The starting design, a 63-residue minibinder, lay against a bacterial ATPase AAA-type core domain-containing protein. Two of its strands paired with target strands, while two helices covered the neighbouring hydrophobic surface.

Target: MSSGEAKRTLIARALVHEPRTLLLDEPSNALDIGAQMQLRDTMRKLARSGIGILLVTHHVSEIIPEIERVVLLHEGRILADGRKSSILTAEHLSNLFGVTVRLGQNDGYFHLS

Starting binder: MDKELFKVIQSFVENGGKIGMAILYSSEKDRKQVRRFMKEVVKEAKKGIALLNLDEGEIISKR

Folding the sequences together gives this model.
Amino acid sequence: MSSGEAKRTLIARALVHEPRTLLLDEPSNALDIGAQMQLRDTMRKLARSGIGILLVTHHVSEIIPEIERVVLLHEGRILADGRKSSILTAEHLSNLFGVTVRLGQNDGYFHLS
Amino acid sequence: MDKELFKVIQSFVENGGKIGMAILYSSEKDRKQVRRFMKEVVKEAKKGIALLNLDEGEIISKR
């Protein structure tokens, strides 16, 4: 069983009990790009169905369009917390990662350069 | 200790998380802190919540 198949199976098992809220700790970690895309599609469908998703990630590109609140965590403290469009700025992300970055947006997803 | 982060996670869970939330971090130490708080929140939560740590094949749920 591939890593992506295993993760999808675990998500399906969690859904059997019809949770209202899912807390996901680095769900795309160690997945190839095809499996990452399938997982993002699954998360988007769940969010649209009304399931609350808390996503924990170190990649801004994994934040799906349906998530509207972003919390930046730096050195054990909240650096910023608010609406995604207000929080995801080049300045905030440069502070978070300790390097100067540029932030782009495409199709509701963000990317660093 | 950052009780503010714990309260943010707890409030999200108690309110059903209808807007969705992402926690973006830059260090493994911070990820471990978030994971610990999420486990604590799930232990105290009302039913209807599942925590998935897919790297370890772990599901912690409140039914």

All structures and binding outcomes here were computed predictions, not measurements. Each round altered the template, the best design so far. Substituted residues belong to the binder, and the partners they touch belong to the target.

The first round introduced p.Met21Thr/p.Leu54Phe. Met21, in the first strand, touched Leu54, Arg69 and Val71 of the target, while the binder's own Leu54, in a loop, met Lys7, Leu10, Ile11 and Pro27. The pair strengthened the predicted interaction and became the template. Thr21 lost Val71 but kept its backbone hydrogen bonds, and Phe54 added Leu24. The ring may have filled that hydrophobic patch better, although neither substitution was tested alone.

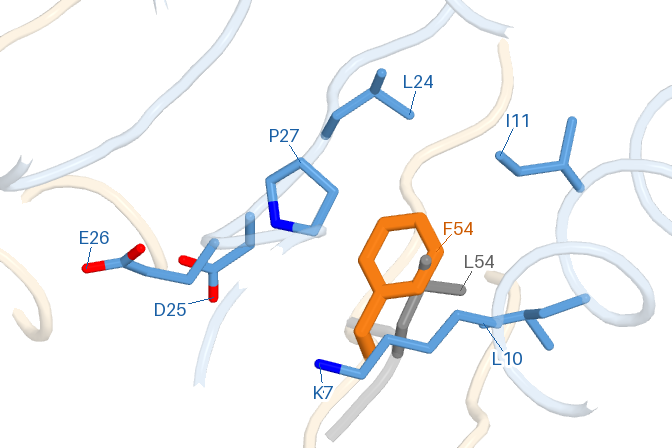
Substitution p.Leu54Phe near target Lys7, Leu10, Ile11, Leu24 and Pro27, with the old side chain gray, the new orange and target residues blue. In every panel, a dashed line is a polar contact in that particular model; some don't hold up in repeat predictions, and the text doesn't count them.

Next came p.Thr21Ile/p.Ala22Val/p.Ile49Val, at strand positions facing Leu54 and Arg69, Ile63 and Ile67, and Leu23, respectively. Predicted affinity turned out about unchanged, and the template stayed. Val22 added Leu55 and Val70, while Ile21 lost Leu54. Backbone pairing survived, suggesting room for modest branching.

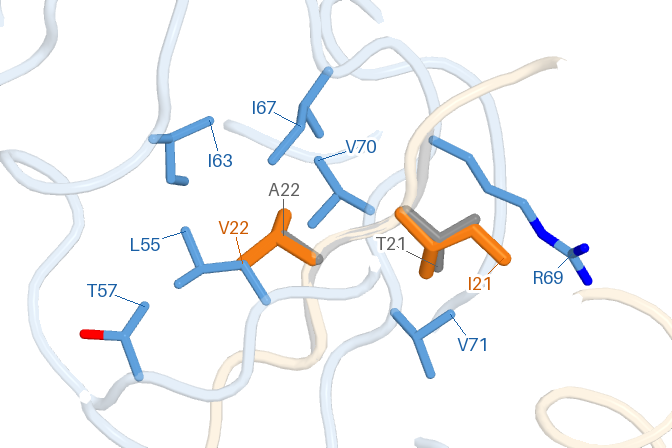
Substitutions p.Thr21Ile/p.Ala22Val near target Leu55, Ile63, Ile67 and Arg69.

In p.Phe12His/p.Tyr25Thr, two aromatics were replaced. Helical Phe12 covered Leu23 and Gly52 through Leu54; Tyr25, in a loop, hydrogen-bonded to Glu26 and His58. The variant was predicted to perform worse than the template. His12 retained only Leu54, and Thr25 lost both side-chain bonds, so shallower packing and lost polar pairing probably contributed.

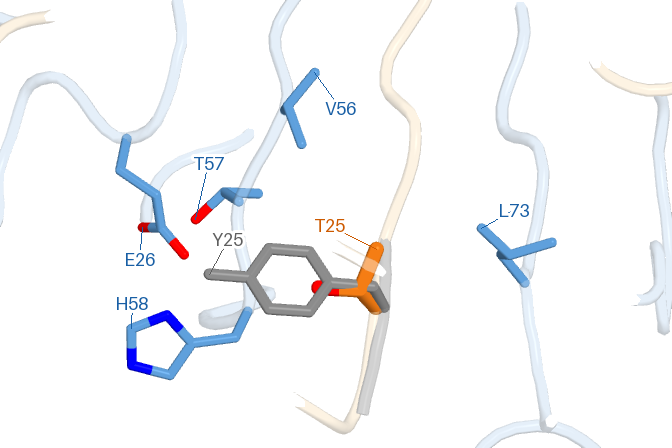
Substitution p.Tyr25Thr near target Glu26, Val56, Thr57 and His58.

The round with p.Glu4Lys/p.Ile23Met/p.Leu52Trp changed a residue grazing Ile78, one touching Leu54 and Leu73, and one nestled among Leu10, Ile11, Ala14 and Leu24. Carrying these, the binder was expected to bind less well. Met23 kept its partners, but Trp52 lost Ala14 and binder Phe54 lost Leu24. The indole may have crowded their shared patch.

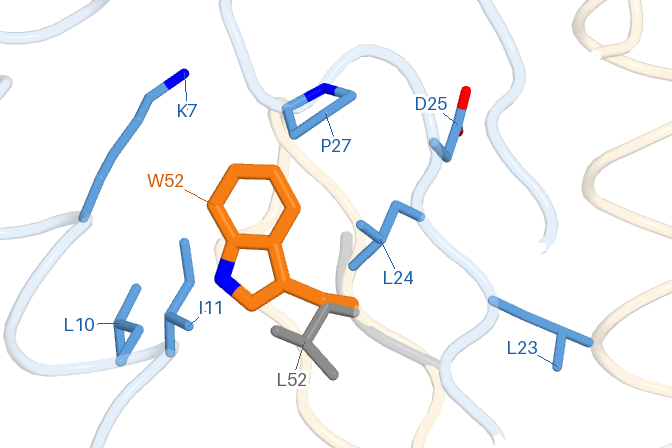
Substitution p.Leu52Trp near target Leu10, Ile11 and Leu24.

With p.Ala22Phe/p.Ile23Thr, attention fell on the middle of the first strand, whose backbone bonded to Arg69 and Val71 on one side and Leu55 and Thr57 on the other. The modelled interaction weakened greatly. Both positions lost those bonds, and Thr23 made only glancing contacts. A bulky ring beside a smaller, polar neighbour probably unseated the strand.

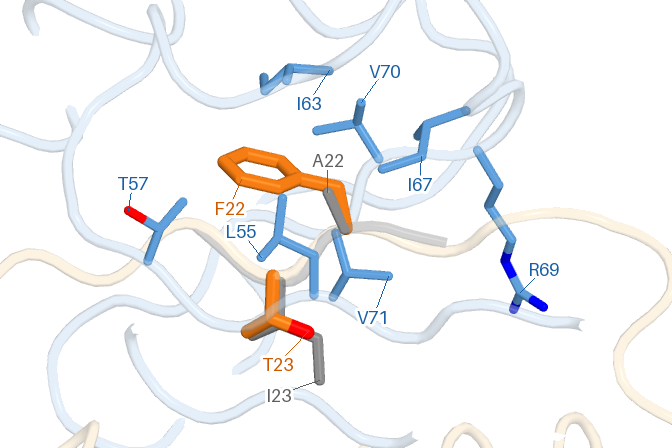
Substitutions p.Ala22Phe/p.Ile23Thr near target Leu55, Thr57, Arg69 and Val71.

The substitutions p.Gly48Pro/p.Ile49Val/p.Ala50Ser lay at the entry to the second strand, which paired with Arg20, Thr21 and Leu23. Computed affinity came out higher, and this became the template. The pairing persisted, Pro48 gained Pro19 and Val49 gained Thr21. Proline may have stiffened the loop in a suitable shape, though no substitution could be credited separately.

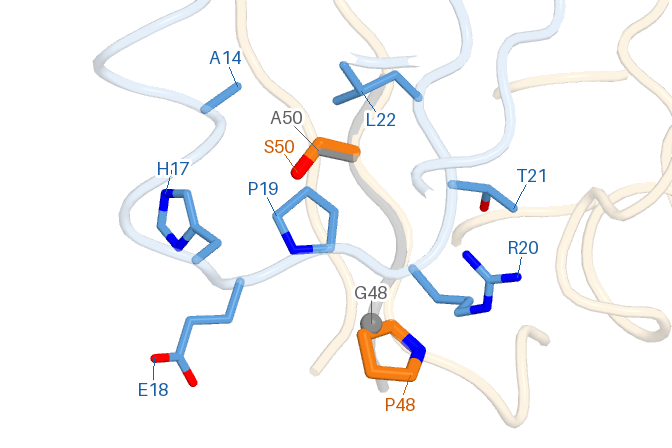
Substitutions p.Gly48Pro/p.Ala50Ser near target Pro19, Arg20 and Thr21.

In p.Leu24His/p.Arg35His, the first residue rested against Thr57 through Val60, Leu72 and Leu96, and the second brushed Asp25. The variant performed on par with the template in prediction and was not kept. His24 hydrogen-bonded to the His58 backbone and His35 to Asp25, while binder Ser26 lost Leu96 and Phe97. Polar gains perhaps offset lost packing.

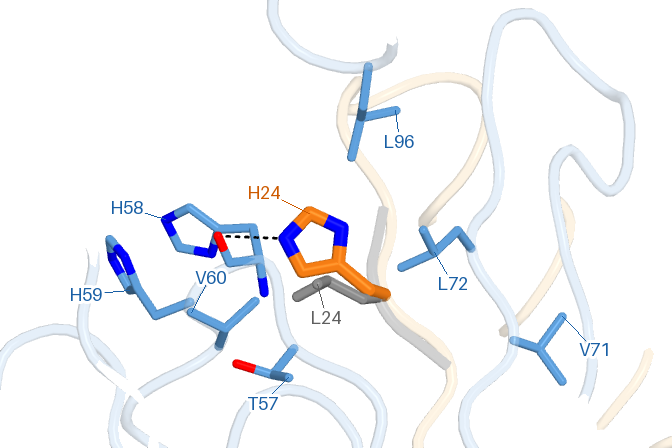
Substitution p.Leu24His near target His58, Val60, Leu72 and Leu96.

Then came p.Asn53Tyr/p.Phe54Val/p.Ser61Thr. Asn53 skimmed Leu10 and Asp25, Phe54 occupied its hydrophobic patch, and Ser61 touched His17. The resulting binder was predicted to bind worse. Tyr53 leaned on Asp25 and Thr61 kept His17, but Val54 lost Leu10, Ile11 and Leu24. Together with the first round, this suggested that position 54 needed reach.

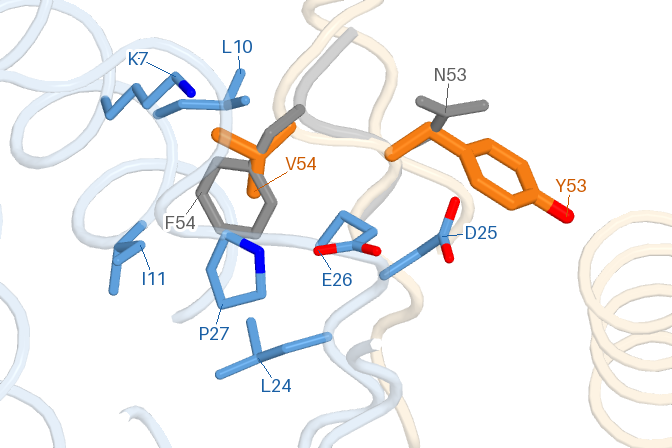
Substitutions p.Asn53Tyr/p.Phe54Val near target Leu10, Ile11, Leu24 and Asp25.

The pair p.Asp2Glu/p.Val49Leu altered a loop residue grazing Gly76 and Arg77 and a strand residue touching Thr21 and Leu23. It weakened the predicted interaction. Glu2 had no stable partner and Leu49 kept both, so contacts explained little. Leucine's lower strand propensity, compared with valine or isoleucine, was one possibility.

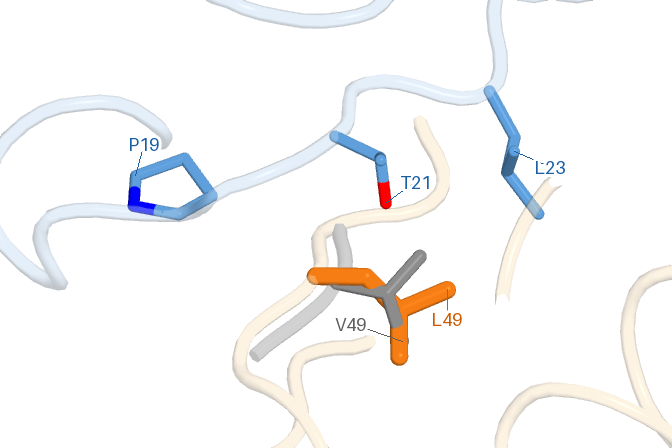
Substitution p.Val49Leu near target Pro19, Thr21 and Leu23.

For p.Val8Ile/p.Pro48Arg, the original residues lay loosely near Val71 and against Pro19, respectively. Modelled affinity proved similar, leaving the template in place. Ile8 settled on Val71, and Arg48 kept Pro19 while bonding to the Glu18 backbone. Proline was apparently not the only workable choice.

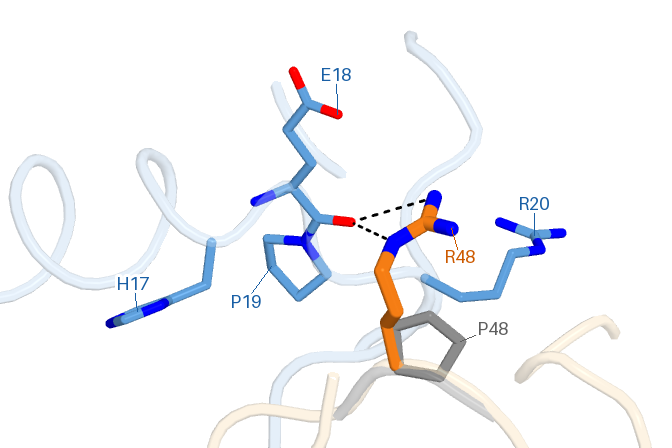
Substitution p.Pro48Arg near target Glu18 and Pro19.

The round with p.Asp2Ser/p.Leu24Ile/p.Leu52Ile revisited the peripheral aspartate and the leucines facing Val60 and Leu72, and Leu10 and Ile11. Predicted performance matched the template, which was retained. Ser2 made no lasting contact, Ile24 shifted toward Ile63 and Val70, and Ile52 kept every partner. Both sites seemed to accept an aliphatic residue of equal size.

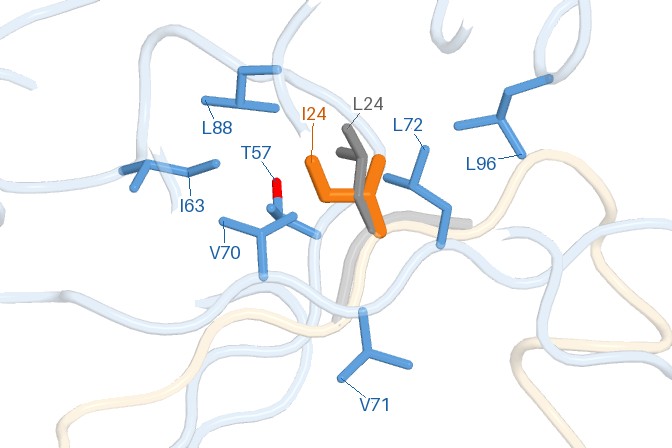
Substitution p.Leu24Ile near target Ile63, Val70, Leu72 and Leu96.

In p.Gly16Trp/p.Gly20Trp, two loop glycines were replaced, one backbone-bonded to Arg20 and the other to Glu68 and Arg69. With both tryptophans, the binder was expected to bind worse. Trp16 exchanged its bond for packing, while Trp20 added Ala47, Gly52, Glu66 and Ile67. The added contacts may not have compensated for strain in a loop suited to glycine.

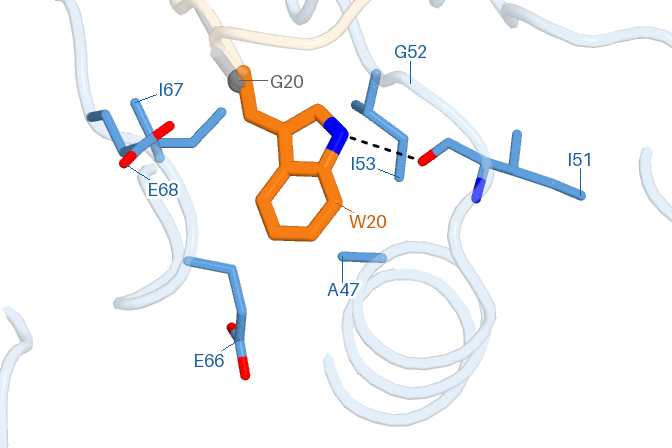
Substitution p.Gly20Trp near target Ala47, Gly52, Glu66 and Ile67.

The helical substitutions p.Val8Ile/p.Gln33Met/p.Val34Ala involved a residue near Val71, one without a regular partner, and one touching Val56. They left the computed interaction much as it was and were set aside. Ile8 again reached Val71 and Met33 found Leu73 and Gly76, possibly balancing the looser fit of Ala34.

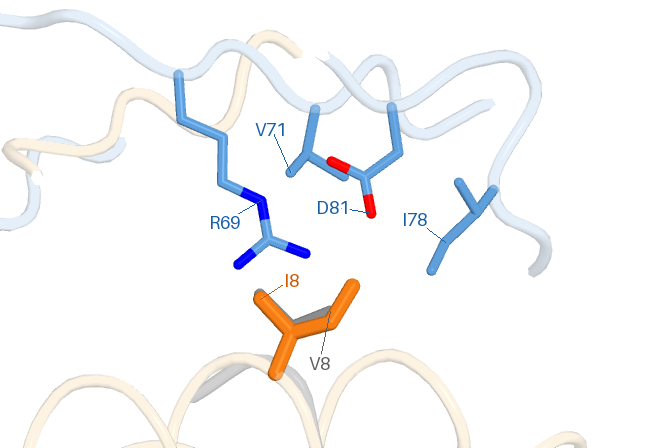
Substitution p.Val8Ile near target Arg69, Val71 and Ile78.

Next, p.Gln33Phe/p.Arg63Gly changed that unengaged glutamine and the terminal arginine, which hydrogen-bonded to His17. Predicted affinity held level, and the template stood. Phe33 touched Gly76, while Gly63 lost His17. A bond from a mobile chain end may have been worth little.

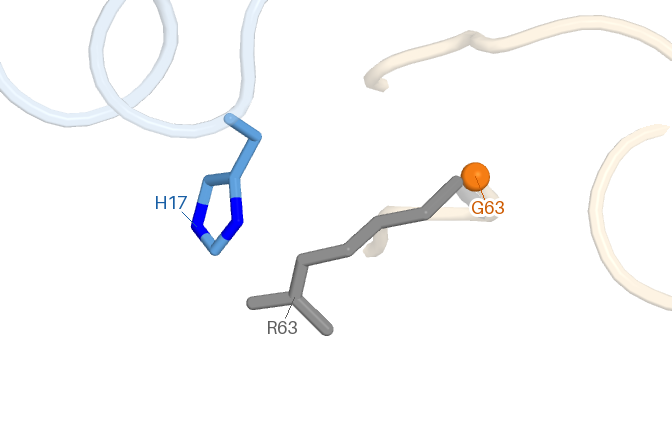
Substitution p.Arg63Gly near target His17.

In p.Ile23Leu/p.Met38Leu, the strand isoleucine touched Leu54 and Leu73, and the helical methionine spanned Leu23, Asp25 and Val56. The variant was modelled as comparable to the template and was not adopted. Binder Leu23 kept its backbone bonds and traded Leu73 for Val56 and Val71; Leu38 retained only target Leu23. Hydrophobic cover was probably preserved overall.

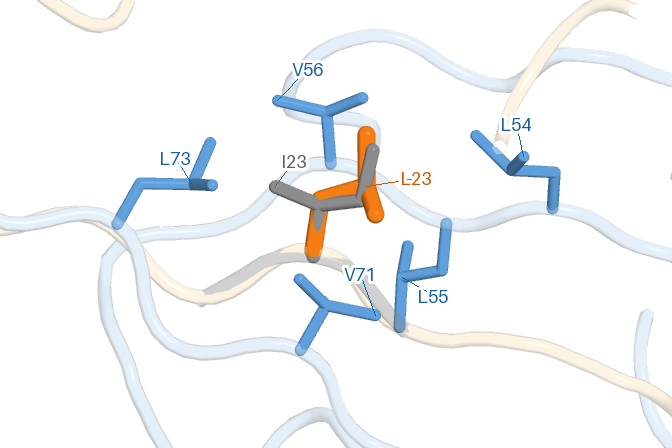
Substitution p.Ile23Leu near target Leu54, Val56, Val71 and Leu73.

The set p.Asp2Met/p.Asp30Glu/p.Gln33Tyr combined two peripheral positions with Asp30, which touched Leu73 and bonded to the Glu75 and Gly76 backbone. Carrying it, the binder was predicted to bind like the template, which remained. Met2 reached Gly76, Tyr33 stayed unengaged, and Glu30 kept the bonds while adding His74. Either acid seemed able to serve that turn.

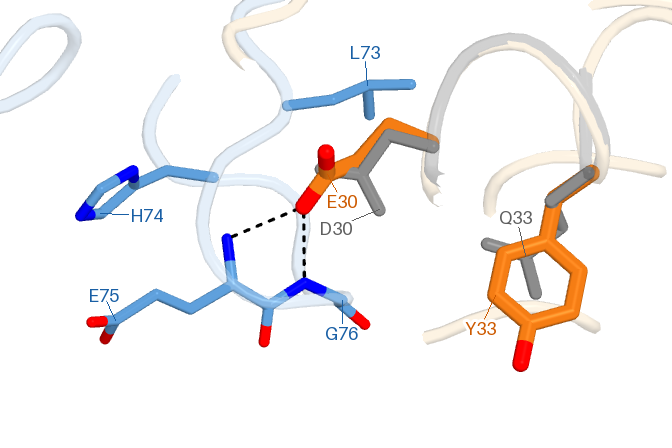
Substitutions p.Asp30Glu/p.Gln33Tyr near target Leu73, His74, Glu75 and Gly76.

With p.Asp2His/p.Arg31Asn, the aspartate near Gly76 changed alongside a helical arginine that formed a salt bridge with Asp25. The expected interaction was essentially unaltered, and the template was kept. His2 found no firm partner, while Asn31 hydrogen-bonded to Asp25, suggesting that a neutral donor could suffice.

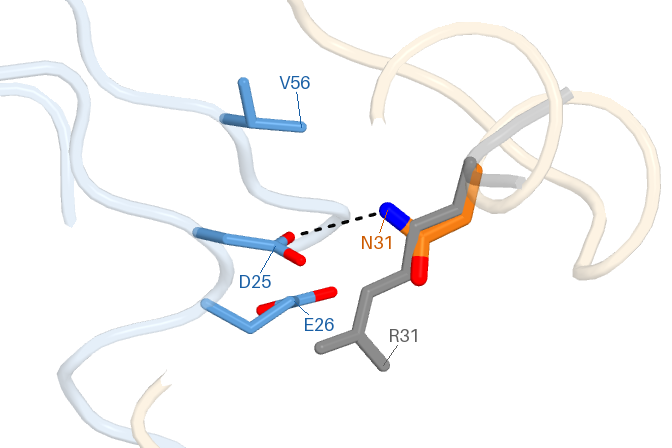
Substitution p.Arg31Asn near target Asp25 and Glu26.

The substitutions p.Ile9Tyr/p.Arg35Tyr/p.Glu58His replaced residues in light contact with Leu23 and Leu54, Asp25, and Leu10, respectively. Computed affinity turned out lower. Tyr35 rested on Asp25, but Tyr9 had no consistent partner, and binder Phe12 and Val13 both lost Leu23. The larger residue at position 9 may have disturbed the first helix.

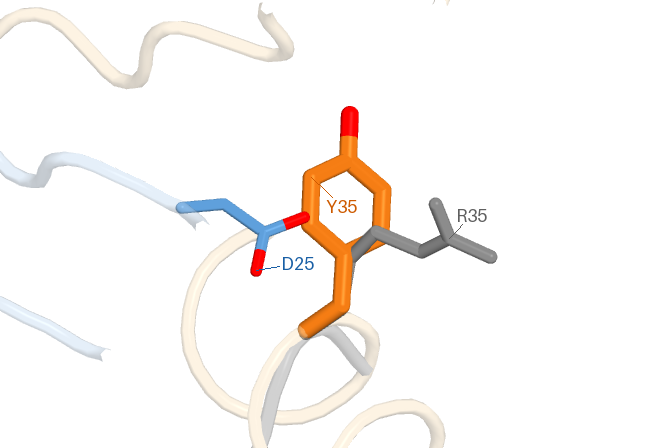
Substitution p.Arg35Tyr near target Asp25.

The best design overall carried p.Met21Thr/p.Gly48Pro/p.Ile49Val/p.Ala50Ser/p.Leu54Phe and had a confidently predicted interface.

Final binder: MDKELFKVIQSFVENGGKIGTAILYSSEKDRKQVRRFMKEVVKEAKKPVSLLNFDEGEIISKR

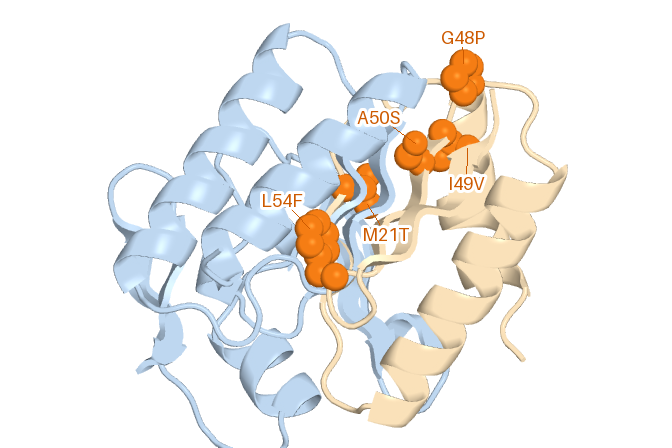
The final complex, with the target pale blue, the binder pale orange and side chains differing from the start as orange spheres.

For this target, the predictions favored intact backbone pairing along binder positions 20–25 and 48–52. They favored a small residue at 22, leucine or isoleucine at 23, 24 and 52, and valine at 49. Phenylalanine suited position 54, against the target's Leu10, Ile11 and Leu24, while the retained Phe12 and Tyr25 supplied broad packing and hydrogen bonds. Binder positions 2, 33 and 63 appeared permissive. The changes to avoid, all judged in combinations, were bulky rings at 9, 22, 52 or the loop glycines 16 and 20, a small polar residue at 23, and smaller side chains at 12, 25 or 54.